The target is a GrpB family protein.

Target sequence: MKQVMIVPYDSIWQHLYIGEKKRVLQKLKNISGIHHIGSTAVPGMDARATIDIAVEVKRDIEALELAELGYYLICQEPRYKVYATKDHQFHLFVYNEADEELLKRIKLRDYFRTFSSERDRYSTFKWELARIYPFDFSSYKRARDIFLTVVEVKAMNWNELSEIQKLG

Starting minibinder: MKELAKHALRLLYGDYDESEEVFEKIINGEDEELSEILSKFISQIKKLEELIDKGKATAETLKEMFKAFDDLAEEFAKKVSEKQ

In silico complex, binder last:
């Protein structure tokens, strides 16, 4: 990895997600849920320009099917696997149905979609981290995850119905 | 609060997959050494939140803060390995 690069929000990100969602659902038949997650799923949030997609499956997806879509395994965690396209334009996170960590990521996305001041604080923080760790993604990610721990507590305590987010 | 403490422990353990039962023991103070590091780590998280809220989170102030986080994580990992 050459450089940690934060860019301003680009509305093309939503269109890239929609196109890739169609491609994934056309090829993979055991998906019971698919979600745009991560920073590119939040209008107005500055981010690295990788589109994060989460899928819910009843059983694991075979590596051959993913390779036919141009995805290769880059990370295996206890609760999910991460696949990426060669250019890292898309990351596909494979979870079991209704996984608790996925539900937290969706709630965090919805929180940032709802509270623009929180979104802007996170954008600013990411820009500062990219200045501190321009070529050290591991350190960038660790610092970002510490910040997100605080936000996750706020998001999980958020007791507002998210009816607008559900309709959008 | 228990949820913040659990998140902090996941950060401190990193890639090491530790059980919820061990997390509960540390949160409840049953491992004095690990519990103390956890308490310091949570204190650093709260300092970071305050820095951000005051608009003082610059590259310079953040570098110092993240060195402190790294030092605590290193101390934690060392103590965990000593108990293996």
């Amino acid at each position: 990895m050459k450089q940690v690069m934060i860019v301003p929000y680009d509305s093309i990100w939503q269109h890239l997600y929609i196109g890739e969602k169609k491609r994934v659902l056309q090829k993979l038949k055991n998906i019971s849920g698919i979600h745009h997650i991560g920073s590119t799923a939040v209008p107005g949030m500055d981010a690295r320009a990788t589109i994060d997609i989460a899928v819910e499956v009843k059983r694991d997806i075979e590596a051959l099917e993913l390779a036919e879509l141009g995805y290769y395994l880059i990370c295996q965690e206890p609760r999910y696997k991460v696949y990426a396209t060669k250019d890292h334009q898309f990351h596909l996170f494979v979870y079991n149905e209704a996984d608790e960590e996925l539900l937290k990521r969706i709630k965090l996305r919805d929180y940032f979609r709802t509270f623009s001041s929180e979104r802007d604080r996170y954008s600013t923080f990411k820009w500062e981290l990219a200045r501190i760790y321009p070529f050290d993604f591991s350190s960038y990610k660790r610092a970002r995850d510490i910040f997100l721990t605080v936000v996750e507590v706020k998001a999980m305590n958020w007791n507002e119905l998210s009816e607008i987010q559900k309709l959008g | 609060m228990k949820e913040l403490a659990k998140h902090a422990l996941r950060l401190l353990y990193g890639d090491y997959d530790e059980s919820e039962e061990v997390f509960e023991k540390i949160i409840n103070g049953e491992d004095e050494e690990l519990s103390e590091i956890l308490s310091k780590f949570i204190s650093q998280i709260k300092k970071l939140e305050e820095l951000i809220d005051k608009g003082k989170a610059t590259a310079e102030t953040l570098k110092e803060m993240f060195k402190a986080f790294d030092d605590l994580a290193e101390e934690f990992a060392k103590k965990v390995s000593e108990k293996q």

All structures and changes in binding described here are computed predictions, and none has been measured.

Q: Binder Leu62, in helix 4, rests against the target's Phe125 and Ile132. Does mutating leucine 62 to isoleucine enhance affinity over the starting design, our first template?

A: No, predicted affinity is diminished. Isoleucine keeps both partners and adds target Glu128, so lost contacts are not the explanation. Its branch near the backbone may suit this helical site less well.

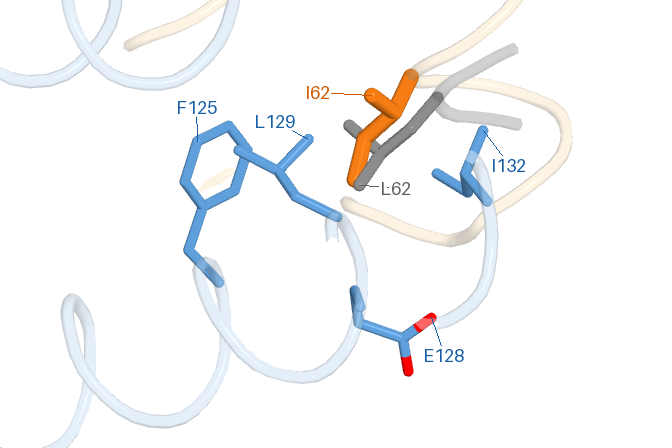
Leucine 62 to isoleucine beside Phe125, Glu128, Leu129 and Ile132, with the old side chain gray, the new one orange and the target blue. Only one of the repeated predictions is pictured each time, with dashes for its possible hydrogen bonds; only those that persist from model to model count as bonds in the text.

Q: Binder Asp70, in helix 4, forms a salt bridge with target Arg142. If we change aspartate 70 to asparagine, do we lose affinity?

A: No, predicted affinity is kept. The neutral amide only grazes Arg142, suggesting that the bridge contributes little. The template stays as it is.

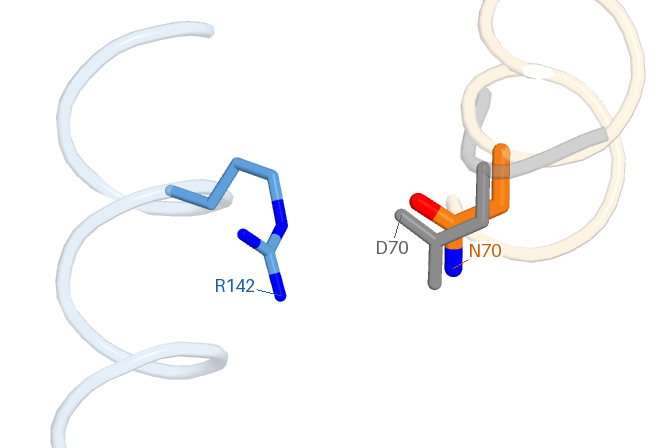
Aspartate 70 to asparagine, with target Arg142.

Q: Binder Phe66, also in helix 4, sits among the target's Phe125, Leu129, Ala143 and Ile146. Does phenylalanine 66 to valine make a stronger binder?

A: No, it is predicted to be weaker. Of those partners, valine reaches only Ala143, and binder Ala59 loses its backbone hydrogen bond to target Glu128. Valine is probably too small to fill this hydrophobic patch.

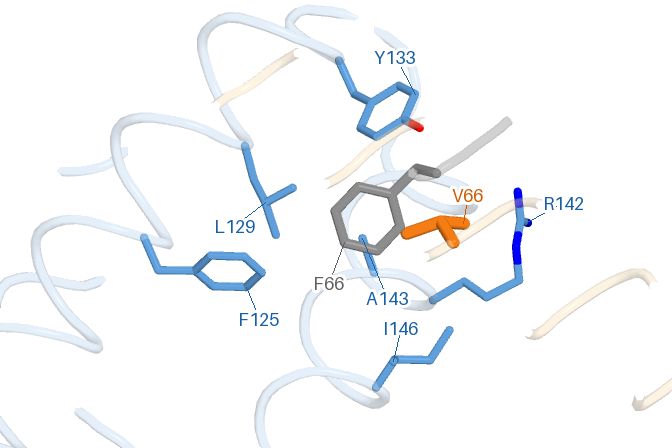
Phenylalanine 66 to valine, with target Phe125, Leu129, Ala143 and Ile146.

Q: Does mutating the same ring, phenylalanine 66 to lysine, enhance affinity over the template?

A: No, modelled affinity is diminished. Lysine leaves the hydrophobic patch for the target's Tyr133 and Ser139. Like valine, it appears to leave uncovered a surface that the ring covered well.

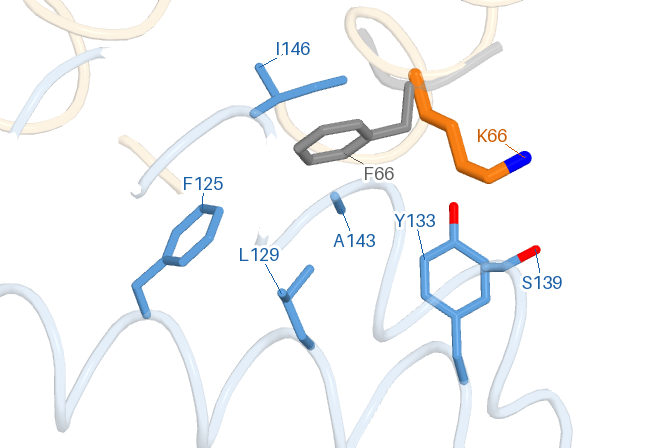
Phenylalanine 66 to lysine, with target Phe125, Leu129, Tyr133, Ser139 and Ile146.

Q: Binder Phe69, in helix 4, leans on target Ile146. If we change phenylalanine 69 to leucine, do we lose affinity?

A: Yes, predicted affinity falls. Leucine still touches Ile146, while binder Leu11 loses contact with target Asp145. These small differences do not clearly explain the drop.

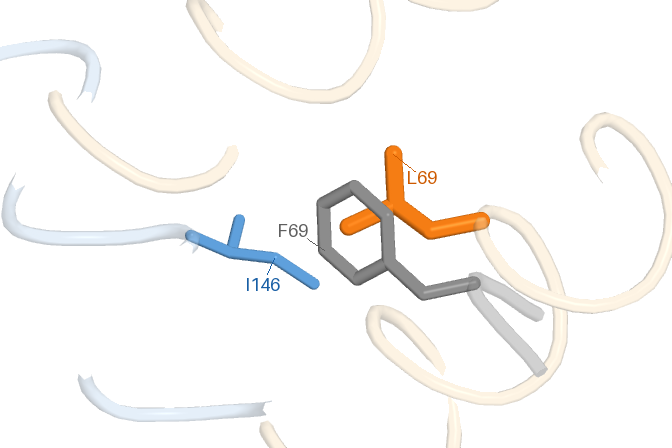
Phenylalanine 69 to leucine, with target Ile146.

Q: Back at the binder residue touching target Phe125 and Ile132, does leucine 62 to phenylalanine make a stronger binder?

A: No, it is expected to be weaker. The ring keeps Phe125 but trades Ile132 for Glu128. Together with the isoleucine result, this suggests that shape matters here as well as hydrophobicity.

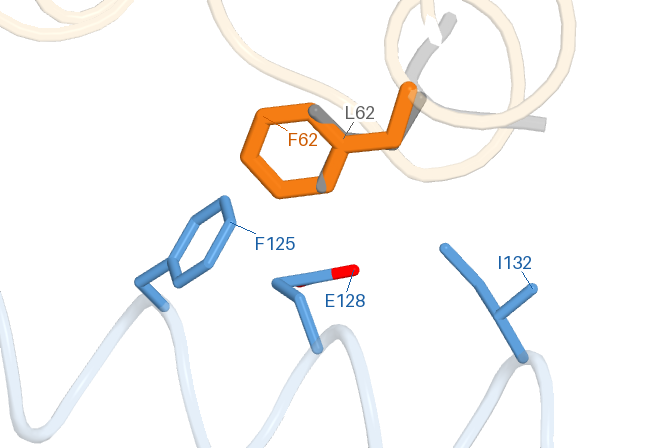
Leucine 62 to phenylalanine, with target Phe125, Glu128 and Ile132.

Q: Binder Tyr16 lies in a loop and makes no lasting contact with the target. Does tyrosine 16 to aspartate enhance affinity?

A: No, predicted affinity is comparable. Aspartate makes no lasting contact either, which likely explains why such different chemistry matters so little. The template keeps tyrosine.

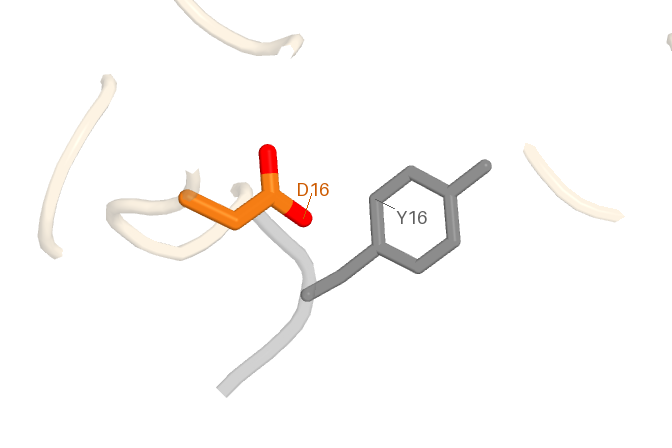
Tyrosine 16 to aspartate, with the old binder overlaid on the new pose and no target residue close enough to draw.

Q: Binder His7, in helix 1, lies against the target's Thr149 and Glu152. If we change histidine 7 to asparagine, do we lose affinity?

A: No, we gain a great deal of predicted affinity. Asparagine stays against Thr149 and hydrogen bonds to both its backbone and Glu152, while binder Leu4 also reaches Thr149. The compact amide seems better placed than the ring to meet these polar groups. This variant becomes the template.

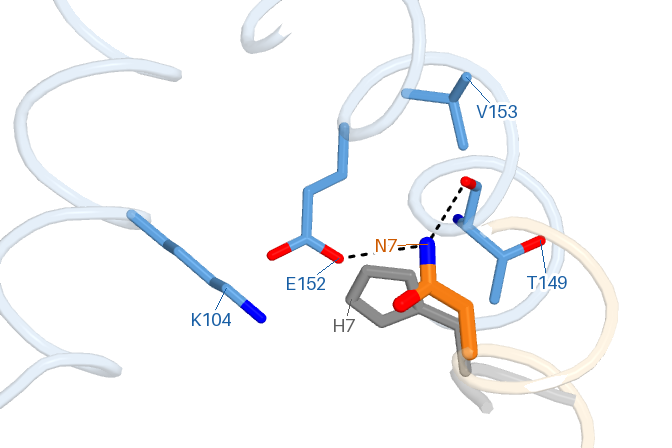
Histidine 7 to asparagine, with target Lys104, Thr149, Glu152 and Val153.

Q: Returning to the binder's helix 4 ring on target Ile146, does phenylalanine 69 to methionine make a stronger binder?

A: Yes, it is predicted to be stronger. Methionine keeps the Ile146 contact. Elsewhere, binder Glu3 meets target Val153, binder Leu48 meets target Phe125, and binder Glu49 forms a salt bridge with target Arg121. A flexible, unbranched chain may let the helices settle in a way that neither phenylalanine nor leucine allows. The template now carries Asn7 and Met69.

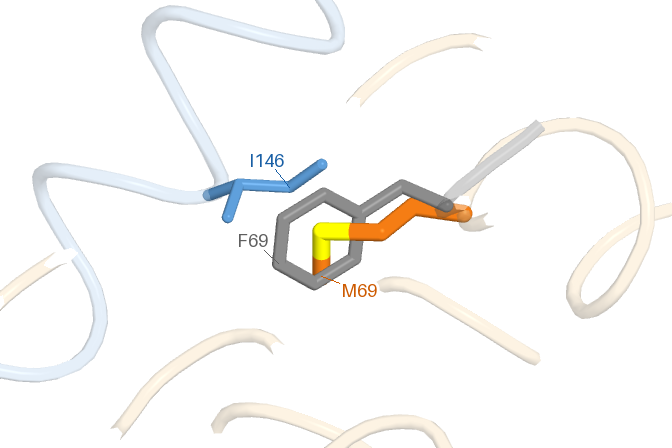
Phenylalanine 69 to methionine, with target Ile146.

Q: Binder Leu11, in helix 1, touches the target's Asp145, Ile146 and Thr149. Does leucine 11 to valine enhance affinity over the new template?

A: No, computed affinity is comparable. The shorter valine retains only Asp145, so leucine's extra reach seems dispensable. The mutation is not carried forward.

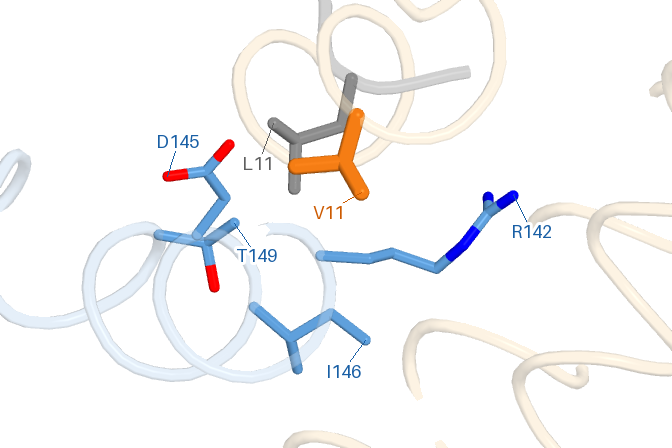
Leucine 11 to valine, with target Asp145, Ile146 and Thr149.

Q: Binder Ala59, in helix 4, hydrogen bonds through its backbone to target Glu128 and nestles against Arg131 and Ile132. If we change alanine 59 to phenylalanine, do we lose affinity?

A: Yes, predicted affinity falls sharply. The local contacts survive, but binder Leu48 loses target Phe125, and binder Glu49 switches its salt bridge from target Arg121 to Lys154. The bulky ring may nudge the binder out of its best fit.

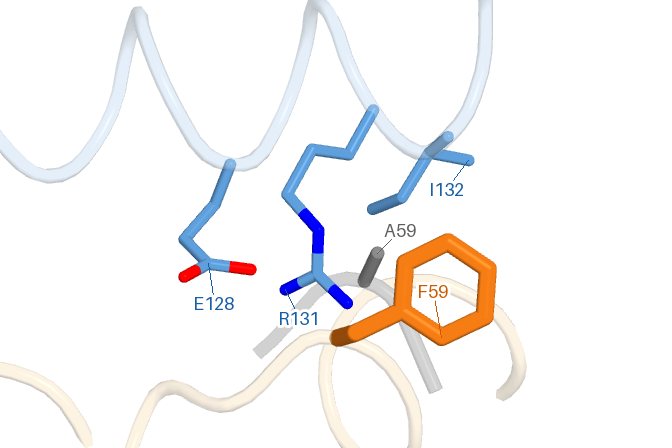
Alanine 59 to phenylalanine, with target Glu128, Arg131 and Ile132.

Q: Binder Glu3, in helix 1, touches target Val153 and hydrogen bonds to Asn157. Does glutamate 3 to methionine make a stronger binder?

A: No, it is predicted to be much weaker. Methionine touches the target's Val153 and Met156 but loses the Asn157 bond. Binder Asn7 also loses its bond to the backbone of target Thr149, so Glu3 may help hold helix 1 in position.

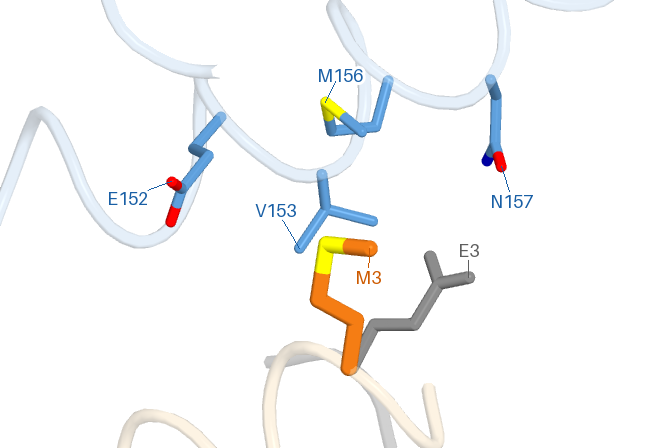
Glutamate 3 to methionine, with target Val153, Met156 and Asn157.

Q: Binder Ile52, in helix 3, sits against the target's Arg121 and Phe147. Does isoleucine 52 to phenylalanine enhance affinity?

A: No, modelled affinity is greatly diminished. The ring adds target Phe125, but binder Leu48 loses that same partner and binder Phe41 loses target Ile146. The extra bulk probably displaces its neighbours on helix 3.

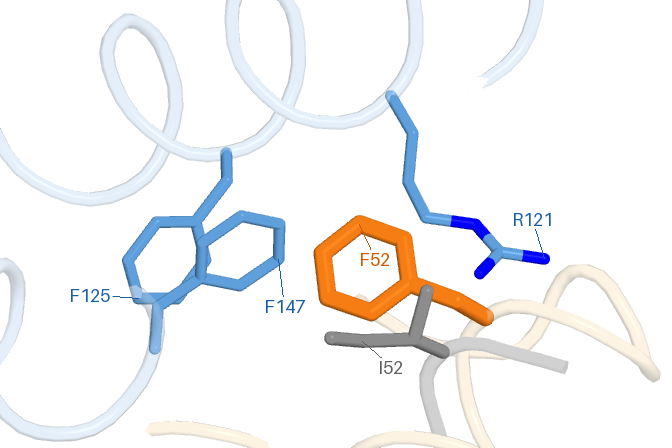
Isoleucine 52 to phenylalanine, with target Arg121, Phe125 and Phe147.

Q: Back at the binder residue beside target Val153 and Asn157, if we change glutamate 3 to tyrosine, do we lose affinity?

A: Yes, predicted affinity falls steeply. Tyrosine spreads across the target's Lys104, Glu152, Val153 and Met156. As with methionine, though, the bond to Asn157 disappears, along with binder Asn7's bond to target Thr149. Broader contact apparently cannot replace them.

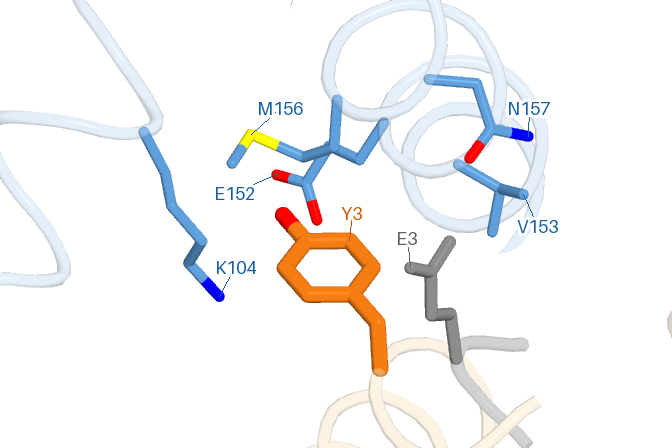
Glutamate 3 to tyrosine, with target Lys104, Glu152, Val153, Met156 and Asn157.

Q: Binder Leu62 still rests on the target's Phe125 and Ile132. Does leucine 62 to asparagine make a stronger binder?

A: No, it is expected to be far weaker. Asparagine only brushes Phe125 and loses Ile132. Although similar to leucine in shape, its polar amide is probably a poor match for these nonpolar partners.

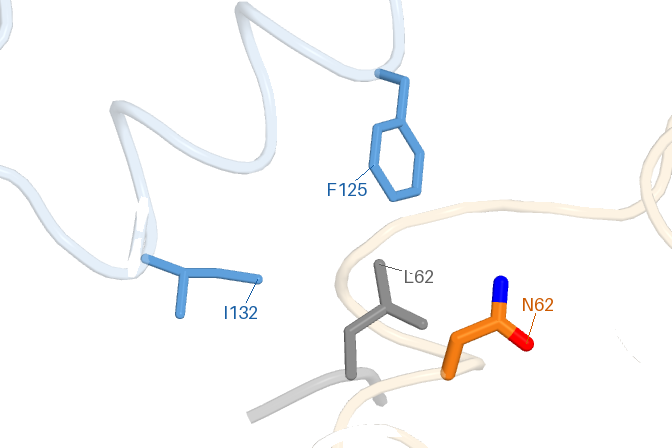
Leucine 62 to asparagine, with target Phe125 and Ile132.

Q: Binder Phe41, in helix 3, touches target Ile146. Does phenylalanine 41 to leucine enhance affinity?

A: No, predicted affinity is much diminished. Leucine makes no lasting target contact, and binder Phe66 slips away from the target's Leu129 and Ile132. The Phe41 ring may both reach the target and brace the binder's helices.

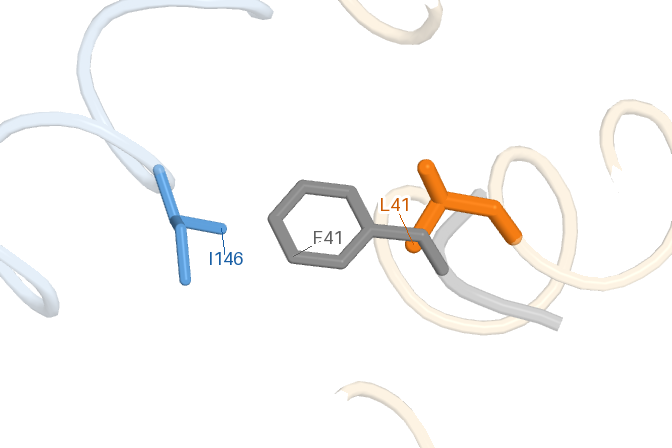
Phenylalanine 41 to leucine, with target Ile146.

Q: Binder Leu48, in helix 3, contacts target Phe125. If we change leucine 48 to phenylalanine, do we lose affinity?

A: Yes, computed affinity falls a long way. The ring adds the target's Ala143, Ile146 and Phe147, but the whole binder shifts, and its Leu4 loses target Thr149 and Val150. There seems to be too little room for a ring in the original pose.

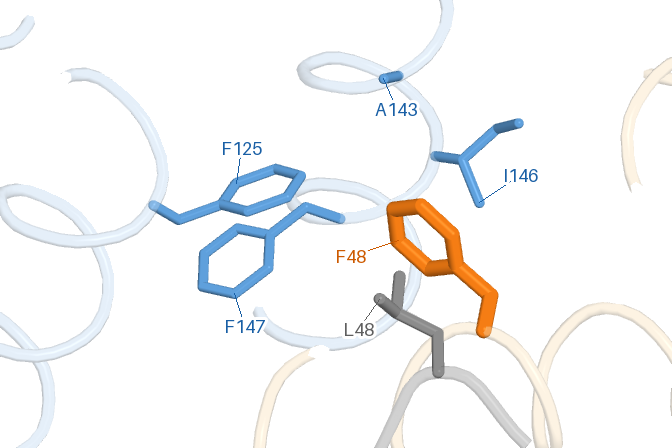
Leucine 48 to phenylalanine, with target Phe125, Ala143, Ile146 and Phe147.

Q: Binder Ala8, in helix 1, only skims target Thr149. Does alanine 8 to tyrosine make a stronger binder?

A: No, it is predicted to be far weaker. Tyrosine presses against Thr149, while binder Leu4 trades that residue and Val150 for target Val153. The large ring may wedge helix 1 out of place.

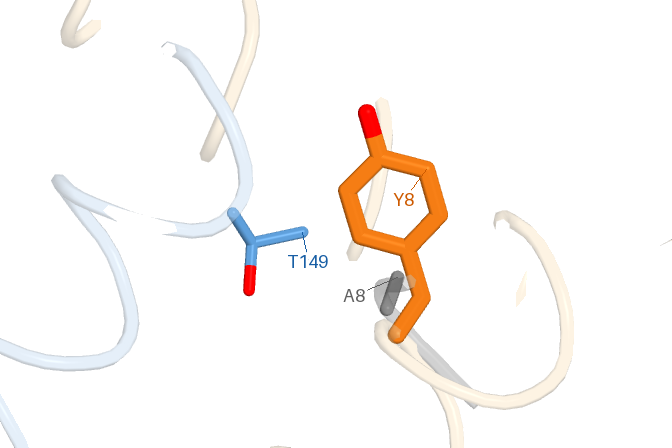
Alanine 8 to tyrosine, with target Thr149.

The best design carries histidine 7 to asparagine and phenylalanine 69 to methionine. It is predicted to bind far better than the starting design, with a confidently modelled interface.

Final sequence: MKELAKNALRLLYGDYDESEEVFEKIINGEDEELSEILSKFISQIKKLEELIDKGKATAETLKEMFKAMDDLAEEFAKKVSEKQ

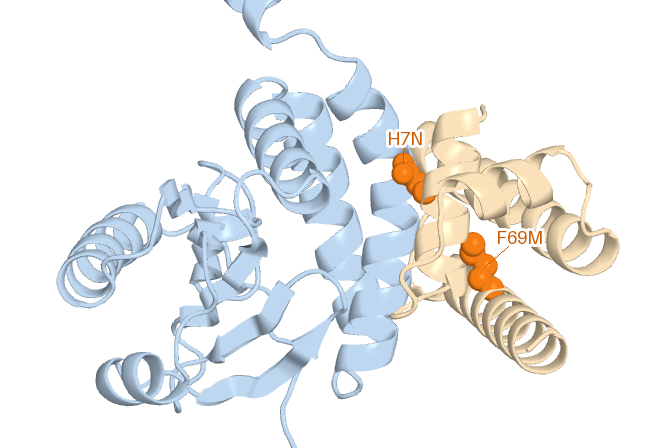
The final complex, with the target pale blue, the binder pale orange and the mutated side chains Asn7 and Met69 as orange spheres.

The predictions favor a closely fitted hydrophobic centre over the target's Phe125, Leu129, Ile132, Ala143, Ile146 and Phe147. On the binder, that means aromatic rings at 41 and 66, leucine at 48 and 62, isoleucine at 52 and flexible methionine at 69. Along helix 1, they favor polar anchors: Asn7 bonded to the backbone of target Thr149, and Glu3 bonded to target Asn157. Binder positions 11, 16 and 70 look more forgiving, judging from one substitution each.

The models argue against shrinking the rings at binder positions 41 and 66, putting polar or charged groups at 62 or 66, and giving up the hydrogen bond from Glu3. They also disfavor aromatic bulk at 8, 48, 52, 59 and 62, where a larger side chain tends to cost contacts that the smaller one allows.